The target is the bacterial protein CheW: MSDITTLQYLTFALGEEVFALETGCVREVIELVPVTRIPKTPPFMRGVINLRGHAVPVVDLRIKFDMPTAHDTVNTCIIIVDVEVEGENCYMGAIVDSVREVFEMTSDQINPPPRMGTSIRADFIRGMGKQNEEFIMILDIGKVFSQEELALVLEKEGTEA

The starting nanobody, numbered sequentially along its chain: QVQLQESGGGLVQAGGSLRLSCTVSGRISPPSTIGWFRQAAGKGREFVAAMRLLFGTTYHTDSVKGRFTISKDSAKNTMYLQMNSLKPEDTAVYYCAHHRSSGIDVDDEYYYNWGQGTQVTVSS

Co-folded model of the target and the binder:
Amino acid sequence: MSDITTLQYLTFALGEEVFALETGCVREVIELVPVTRIPKTPPFMRGVINLRGHAVPVVDLRIKFDMPTAHDTVNTCIIIVDVEVEGENCYMGAIVDSVREVFEMTSDQINPPPRMGTSIRADFIRGMGKQNEEFIMILDIGKVFSQEELALVLEKEGTEA
Amino acid sequence: QVQLQESGGGLVQAGGSLRLSCTVSGRISPPSTIGWFRQAAGKGREFVAAMRLLFGTTYHTDSVKGRFTISKDSAKNTMYLQMNSLKPEDTAVYYCAHHRSSGIDVDDEYYYNWGQGTQVTVSS
Repeated sequence: MSDITTLQYLTFALGEEVFALETGCVREVIELVPVTRIPKTPPFMRGVINLRGHAVPVVDLRIKFDMPTAHDTVNTCIIIVDVEVEGENCYMGAIVDSVREVFEMTSDQINPPPRMGTSIRADFIRGMGKQNEEFIMILDIGKVFSQEELALVLEKEGTEA
Repeated sequence: QVQLQESGGGLVQAGGSLRLSCTVSGRISPPSTIGWFRQAAGKGREFVAAMRLLFGTTYHTDSVKGRFTISKDSAKNTMYLQMNSLKPEDTAVYYCAHHRSSGIDVDDEYYYNWGQGTQVTVSS
């Protein structure tokens, strides 16, 4: 009984690829709601949503990862995650093509990230898992949101910054 | 379109048990929560319990915690509310409702699809 841990993962799709992130950072998942654009932000920064009276910045992962499909459908979801920005936790939204399920995976089932050239930066990827003969790319969601990009959005929302 | 139908209500003596069913027709997307609400005569609707379908977790208001259990049977597309140790104060029309988020909201304004309701009467 070595250092094997069991963690819960939320799987989702970007185009035809399956990704996952650890549920420990997931606040909730919602269907796509109207997004208020913020001028002069990168294309993947879709803007801000109103989540029960709170403004939550939203990143479009399909655009950030340069995926071929960026059309919103009835299946499009926003994954609300808790991330650390400049020493403080804040909520961020991630737009994905669909969410699939939540499943458990042990640490010995997770392999190092692939060395093959992908369009997705290697430091965004925590590892690779497998479920039902399907490979799943596990994201390090905290790395996906760069602090510089988040600071730009947070400054525009908060005039005090 | 999602349609919800409650059943299983009725008259029961205090201390008794009753199981309500919420049968779902139509597509429920993974980031959904099914909630149970109740409304006593002359009162507003109040939150009872909910299940986050994506995560399988459940939440209960304090007054029913330990007495009521929410569960599902995915093969029958049905959610259940098992009500034990019933009290006269539990007398109400019970509704199941659909929220298009994996979050838990106790305010009924966030639920868009509602069943017709089923009457539960607990005699003293």

All structures here are computer models, so every effect on binding is a prediction rather than a measurement.

What happens if the binder takes P30W and R52A together? P30, in CDR1, rests against the target's V99, while the binder's R52, in CDR2, only grazes its own R27 or the target. This mutant is predicted to destabilize the complex, and it has no reliable docked position. Tryptophan may be too bulky for proline's place, but the paired swaps cannot be judged separately.

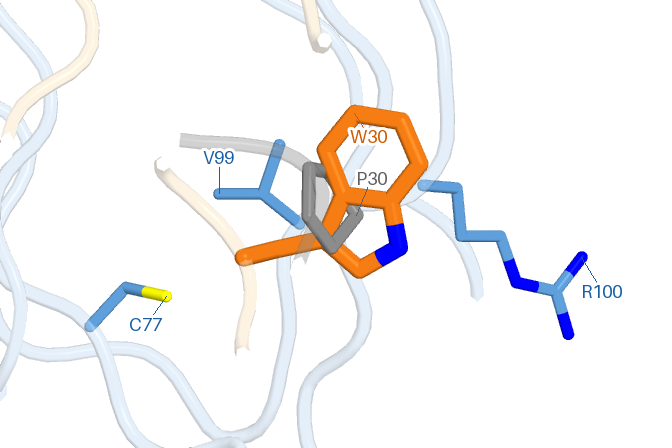
P30W near the target's C77, V99 and R100, with the old side chain gray, the new one orange and target residues blue. Each close-up shows one of several predicted models, with close polar atoms joined by dashes; the text follows the consensus of the predictions, so the two can differ.

How about P31V with G103R? The binder's P31, in CDR1, lies against the target's V29 and C77, and G103, in CDR3, hardly reaches the target's E28. The pair is predicted to stabilize the complex and becomes the working design. V31 contacts the target's V29, I30 and E31, and R103 lies along its E28 and R52, despite the latter's like charge. Binder S29 now meets target E31 and binder L54 meets target V99, while P30 loses its contact and D105 its salt bridge. Broader packing along the target's strand probably outweighs the losses.

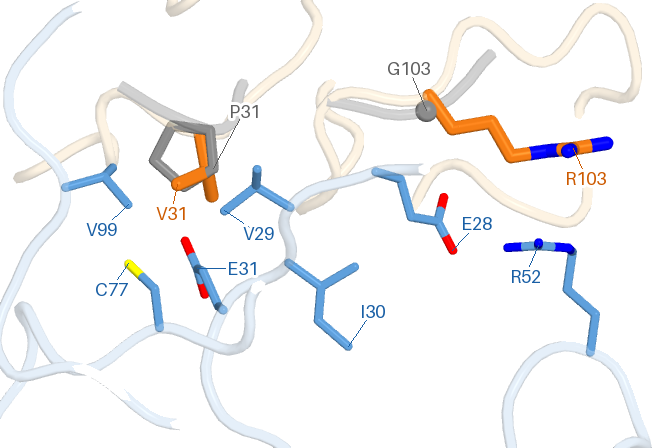
P31V and G103R among the target's E28, V29, I30, E31 and R52.

What do R100K and S102L do to CDR3? The binder's R100 holds the target's E31 through a salt bridge and a backbone hydrogen bond, and S102 hydrogen-bonds to the backbone of the target's V29. The prediction is a strongly destabilized complex. The binder docks differently: L102 pairs with the backbone of the target's V99 and R100, and K100 only brushes the target. Keeping a positive charge is apparently not enough to preserve the original strand pairing in this mutant.

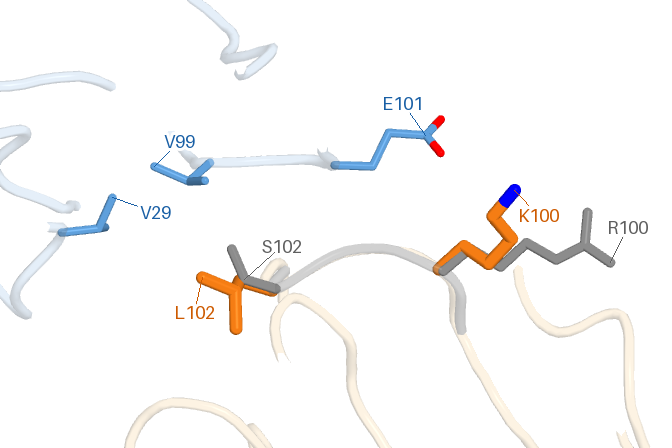
S102L and R100K near the target's V29, V99 and E101, with the old binder laid onto the new pose.

Suppose the swaps are S101A and S102H instead? These neighboring CDR3 serines hydrogen-bond to the target's E28 and V29, respectively. Replacing both is predicted to destabilize the complex severely, leaving no dependable pose. Alanine has no hydroxyl and histidine is much larger than serine, so either could disrupt the close polar fit.

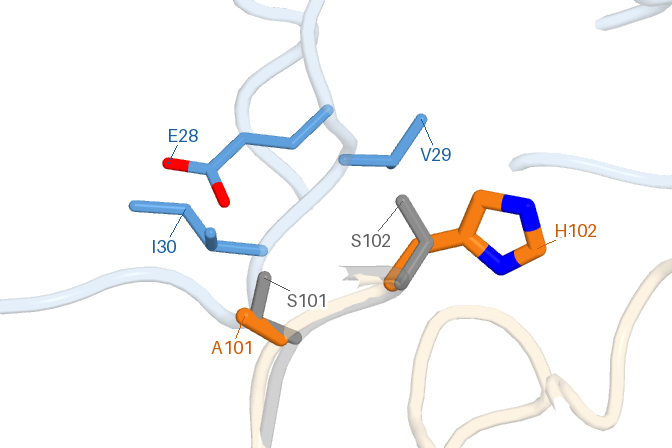
S102H and S101A laid onto the earlier pose, beside the target's E28, V29 and I30.

What follows from R27V alone? This CDR1 arginine leans on the target's V74 and hydrogen-bonds to its N75. The swap is predicted to destabilize the complex. Valine keeps no steady contact, probably because reaching that target loop takes a long side chain with a polar tip.

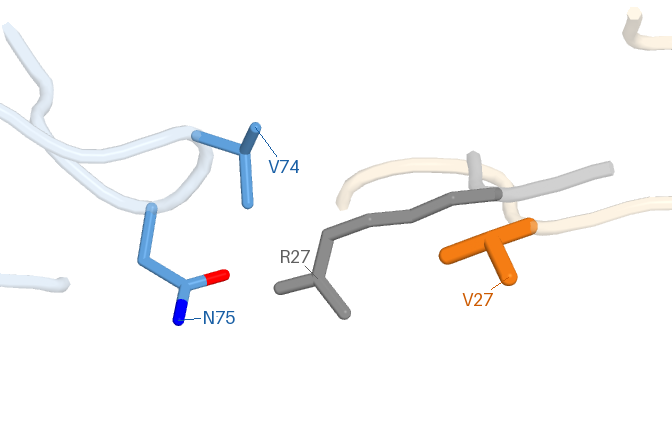
R27V beside the target's V74 and N75.

And S102D by itself? The binder's serine bonds to the backbone of the target's V29 through both its own backbone and its side chain. A large destabilization is predicted, with no trustworthy pose. This single swap shows that the position is sensitive in its own right. The hydroxyl's hydrogen bond probably matters, and aspartate also brings a negative charge near the target's E28.

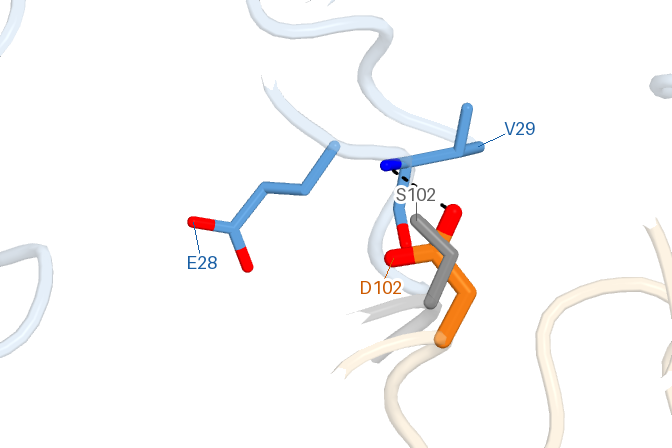
S102D beside the target's E28 and V29.

What does Y110V change? The CDR3 tyrosine packs against the target's R52. Predicted stability is essentially unchanged, and the working design keeps its tyrosine. Valine makes no lasting contact with the target, which suggests that the ring's packing contributes little.

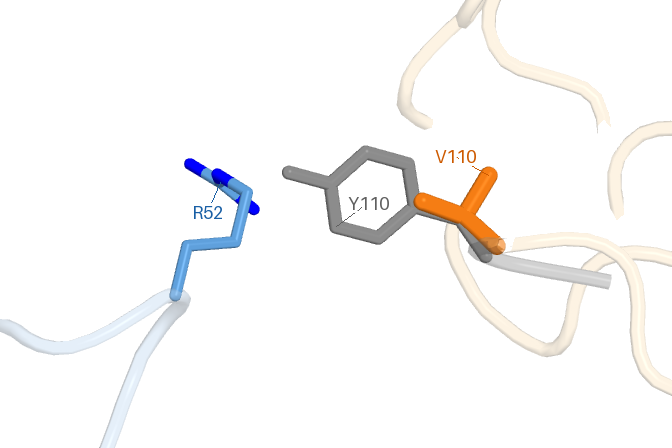
Y110V near the target's R52.

Where do R100F and S102G lead? The binder's R100 and S102 fasten CDR3 to the target's E31 and V29. This mutant is predicted to destabilize the complex greatly, and no convincing pose emerges. Phenylalanine cannot form a salt bridge, while glycine drops the hydroxyl and loosens the backbone; either loss might undo the pairing.

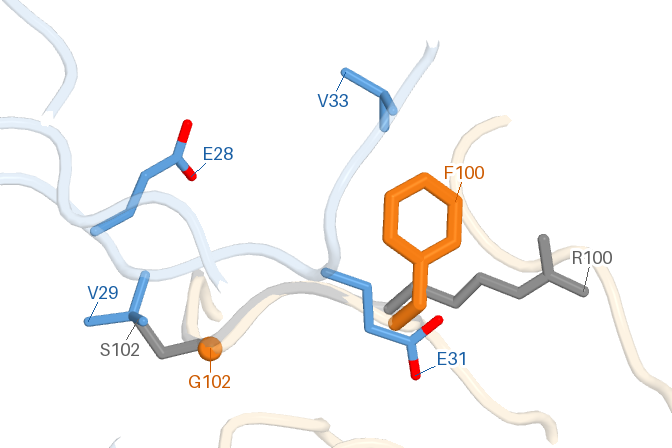
R100F and S102G laid onto the earlier pose, near the target's E28, V29, E31 and V33.

What about aromatic side chains, through L54Y and R103W? The binder's L54, in CDR2, nestles among the target's L10, V29, V99 and V102, and R103 lies against its E28 and R52. Together the swaps are predicted to be strongly destabilizing, and the docking becomes uncertain. Tyrosine may overfill the hydrophobic patch, or tryptophan may suit its charged neighbors poorly.

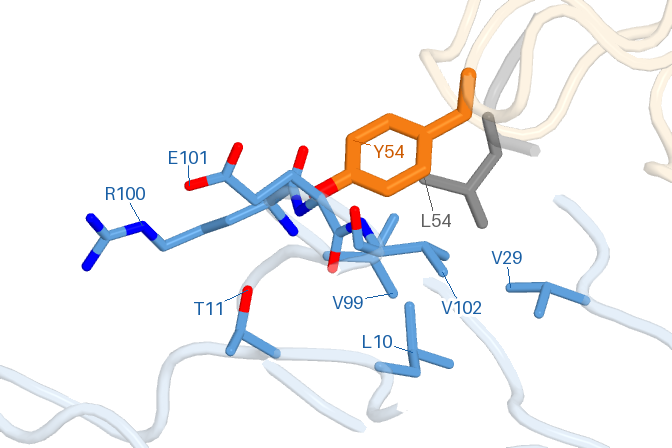
L54Y laid onto the earlier pose, among the target's L10, V29, V99 and V102.

Do I28L and Y112D make a difference? Neither the binder's I28, in CDR1, nor its Y112, in CDR3, touches the target consistently. The mutant is predicted to stabilize the complex, so both swaps join the working design. The new residues also stay clear of the target, and contacts therefore do not explain the gain. An effect on the shape of the loops is one possibility.

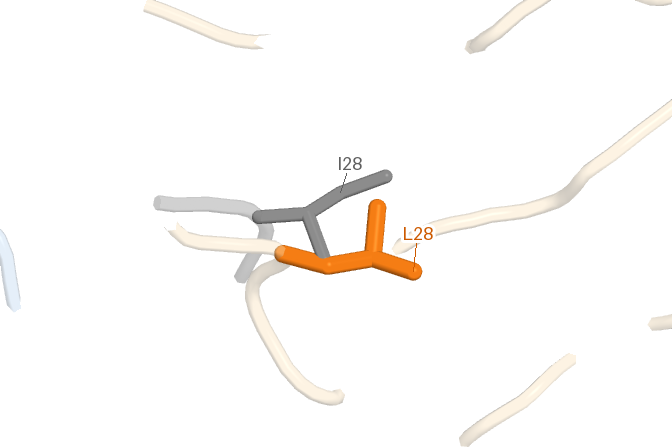
I28L, with no target residue close enough to be drawn.

How does CDR3 respond to S101N with Y110W? The binder's S101 hydrogen-bonds to the target's E28 and touches its I30, while Y110 rests on its R52. The complex is predicted to be far less stable. N101 still touches I30 and W110 still meets R52, but the bond to E28 disappears. Binder F55 gains contact with target V29, yet binder S29 and V31 each lose some packing, and R100 loses its backbone bond to target E31. Asparagine may pry the strands apart, although tryptophan could share the blame.

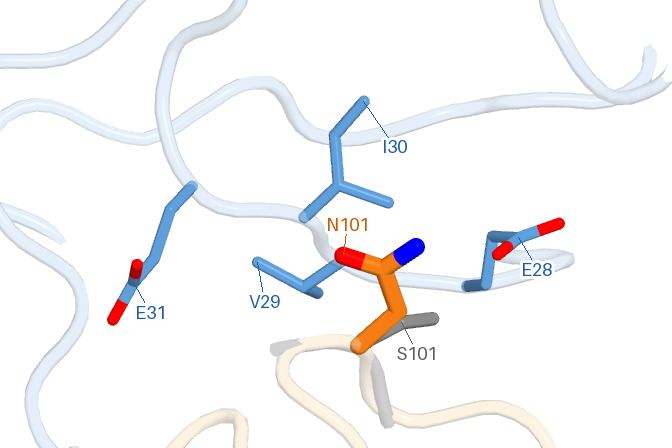
S101N beside the target's E28, V29, I30 and E31.

What comes of L54F with R103I? The binder's leucine sits in the target's L10, V29, V99 and V102 patch and also touches E101; the arginine lies on target E28 and R52. Modeling predicts a sharply destabilized complex without a settled pose. Phenylalanine keeps the hydrophobic character, so shape may matter at 54, but the loss of R103 could equally be responsible.

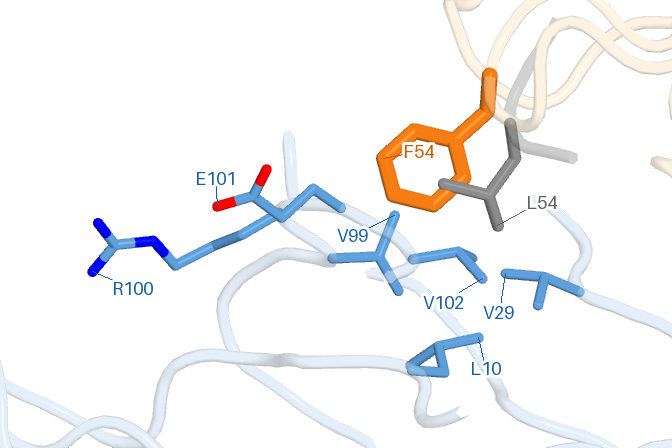
L54F among the target's L10, V29, V99, E101 and V102.

And if the swaps are R27L and L54S? The binder's R27 reaches the target's V74 and N75, and L54 fills the same hydrophobic patch. The predicted destabilization is large, and no pose is well supported. Leucine cannot make arginine's hydrogen bond, and serine probably leaves the patch underfilled, so both CDR1 and CDR2 may lose their hold.

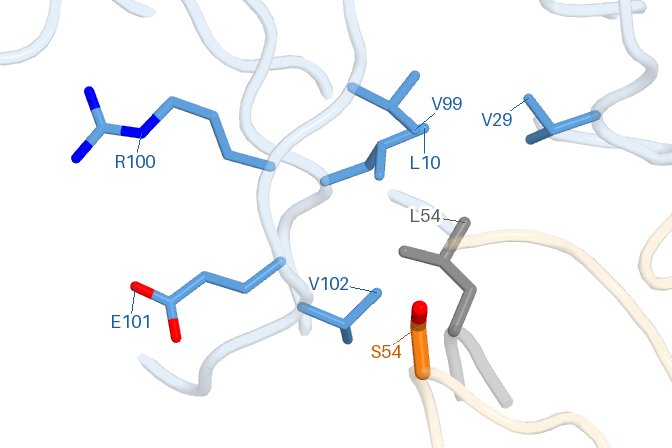
L54S laid onto the earlier pose, among the target's L10, V29, V99 and V102.

What happens with two glutamates, L54E and R100E? The binder's L54 has mostly nonpolar partners, and its R100 forms a salt bridge with the target's E31. These swaps are predicted to destabilize the complex heavily, with no credible docking. One would put a charge in the hydrophobic patch beside target E101, and the other would set an acid against E31. Both are plausible causes.

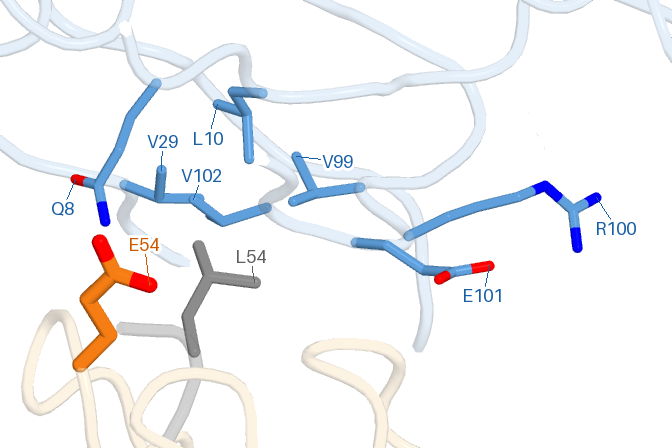
L54E among the target's L10, V29, V99, E101 and V102.

What does an acid do through Y110D? The binder's tyrosine lies against the target's positively charged R52. This swap is predicted to destabilize the complex, and aspartate makes no steady contact, let alone a salt bridge. Valine gave up the same packing without penalty, so the cost more likely comes from aspartate itself, perhaps through the acidic residues nearby in CDR3.

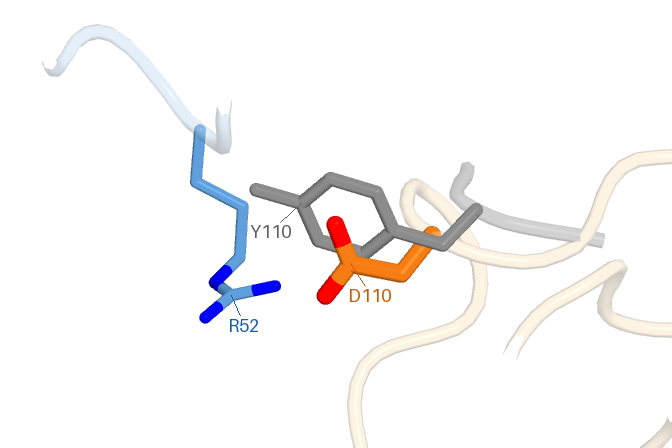
Y110D near the target's R52.

What about R52S on the binder? This CDR2 arginine has no consistent contact with the target. The swap is predicted to stabilize the complex and enters the working design. Serine does not touch the target either, but binder V31 gains contact with target C77 and V99, while S102 loses some packing on target V29. Removing the long side chain may let CDR1 settle more closely. That hints that tryptophan was the problem in the P30W and R52A mutant, though the substitution and the background differ.

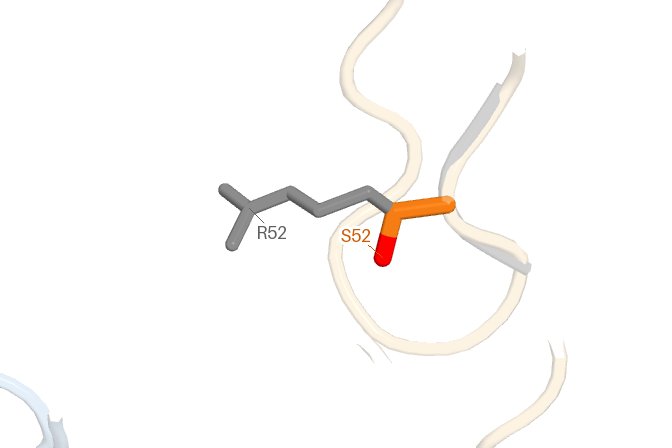
The binder's R52S, with no target residue close enough to be drawn.

The best design overall carries I28L, P31V, R52S, G103R and Y112D. It is predicted to form a much more stable complex than the starting nanobody, with a confidently modeled interface: QVQLQESGGGLVQAGGSLRLSCTVSGRLSPVSTIGWFRQAAGKGREFVAAMSLLFGTTYHTDSVKGRFTISKDSAKNTMYLQMNSLKPEDTAVYYCAHHRSSRIDVDDEYYDNWGQGTQVTVSS

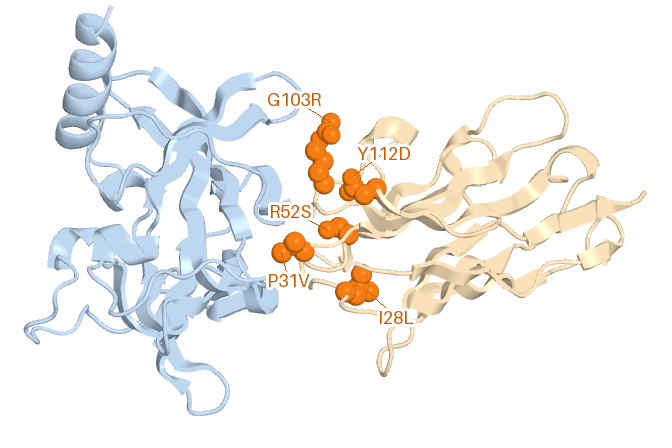
The whole final complex, with the target pale blue, the binder pale orange and side chains that differ from the start as orange spheres.

So what does CheW want from a binder? The predictions favor a CDR3 paired with the target strand from E28 to E31: arginine at 100 against E31, and serines at 101 and 102 hydrogen-bonding to E28 and the V29 backbone. They favor leucine at binder position 54 in the patch formed by L10, V29, V99 and V102, with F55 alongside on target T23 and V102, and a long, polar R27 reaching target V74 and N75. Valine at binder 31 and arginine at 103 help as a pair, as do L28 and D112 away from the target, and serine is preferred to arginine at binder 52.

The predictions argue against losing the binder's S102 or R27 and against aspartate at 110, where valine is tolerated. Every mutant that replaces the binder's L54, R100 or S101 also fares much worse, but each carries a second swap, so the case for those residues is less direct.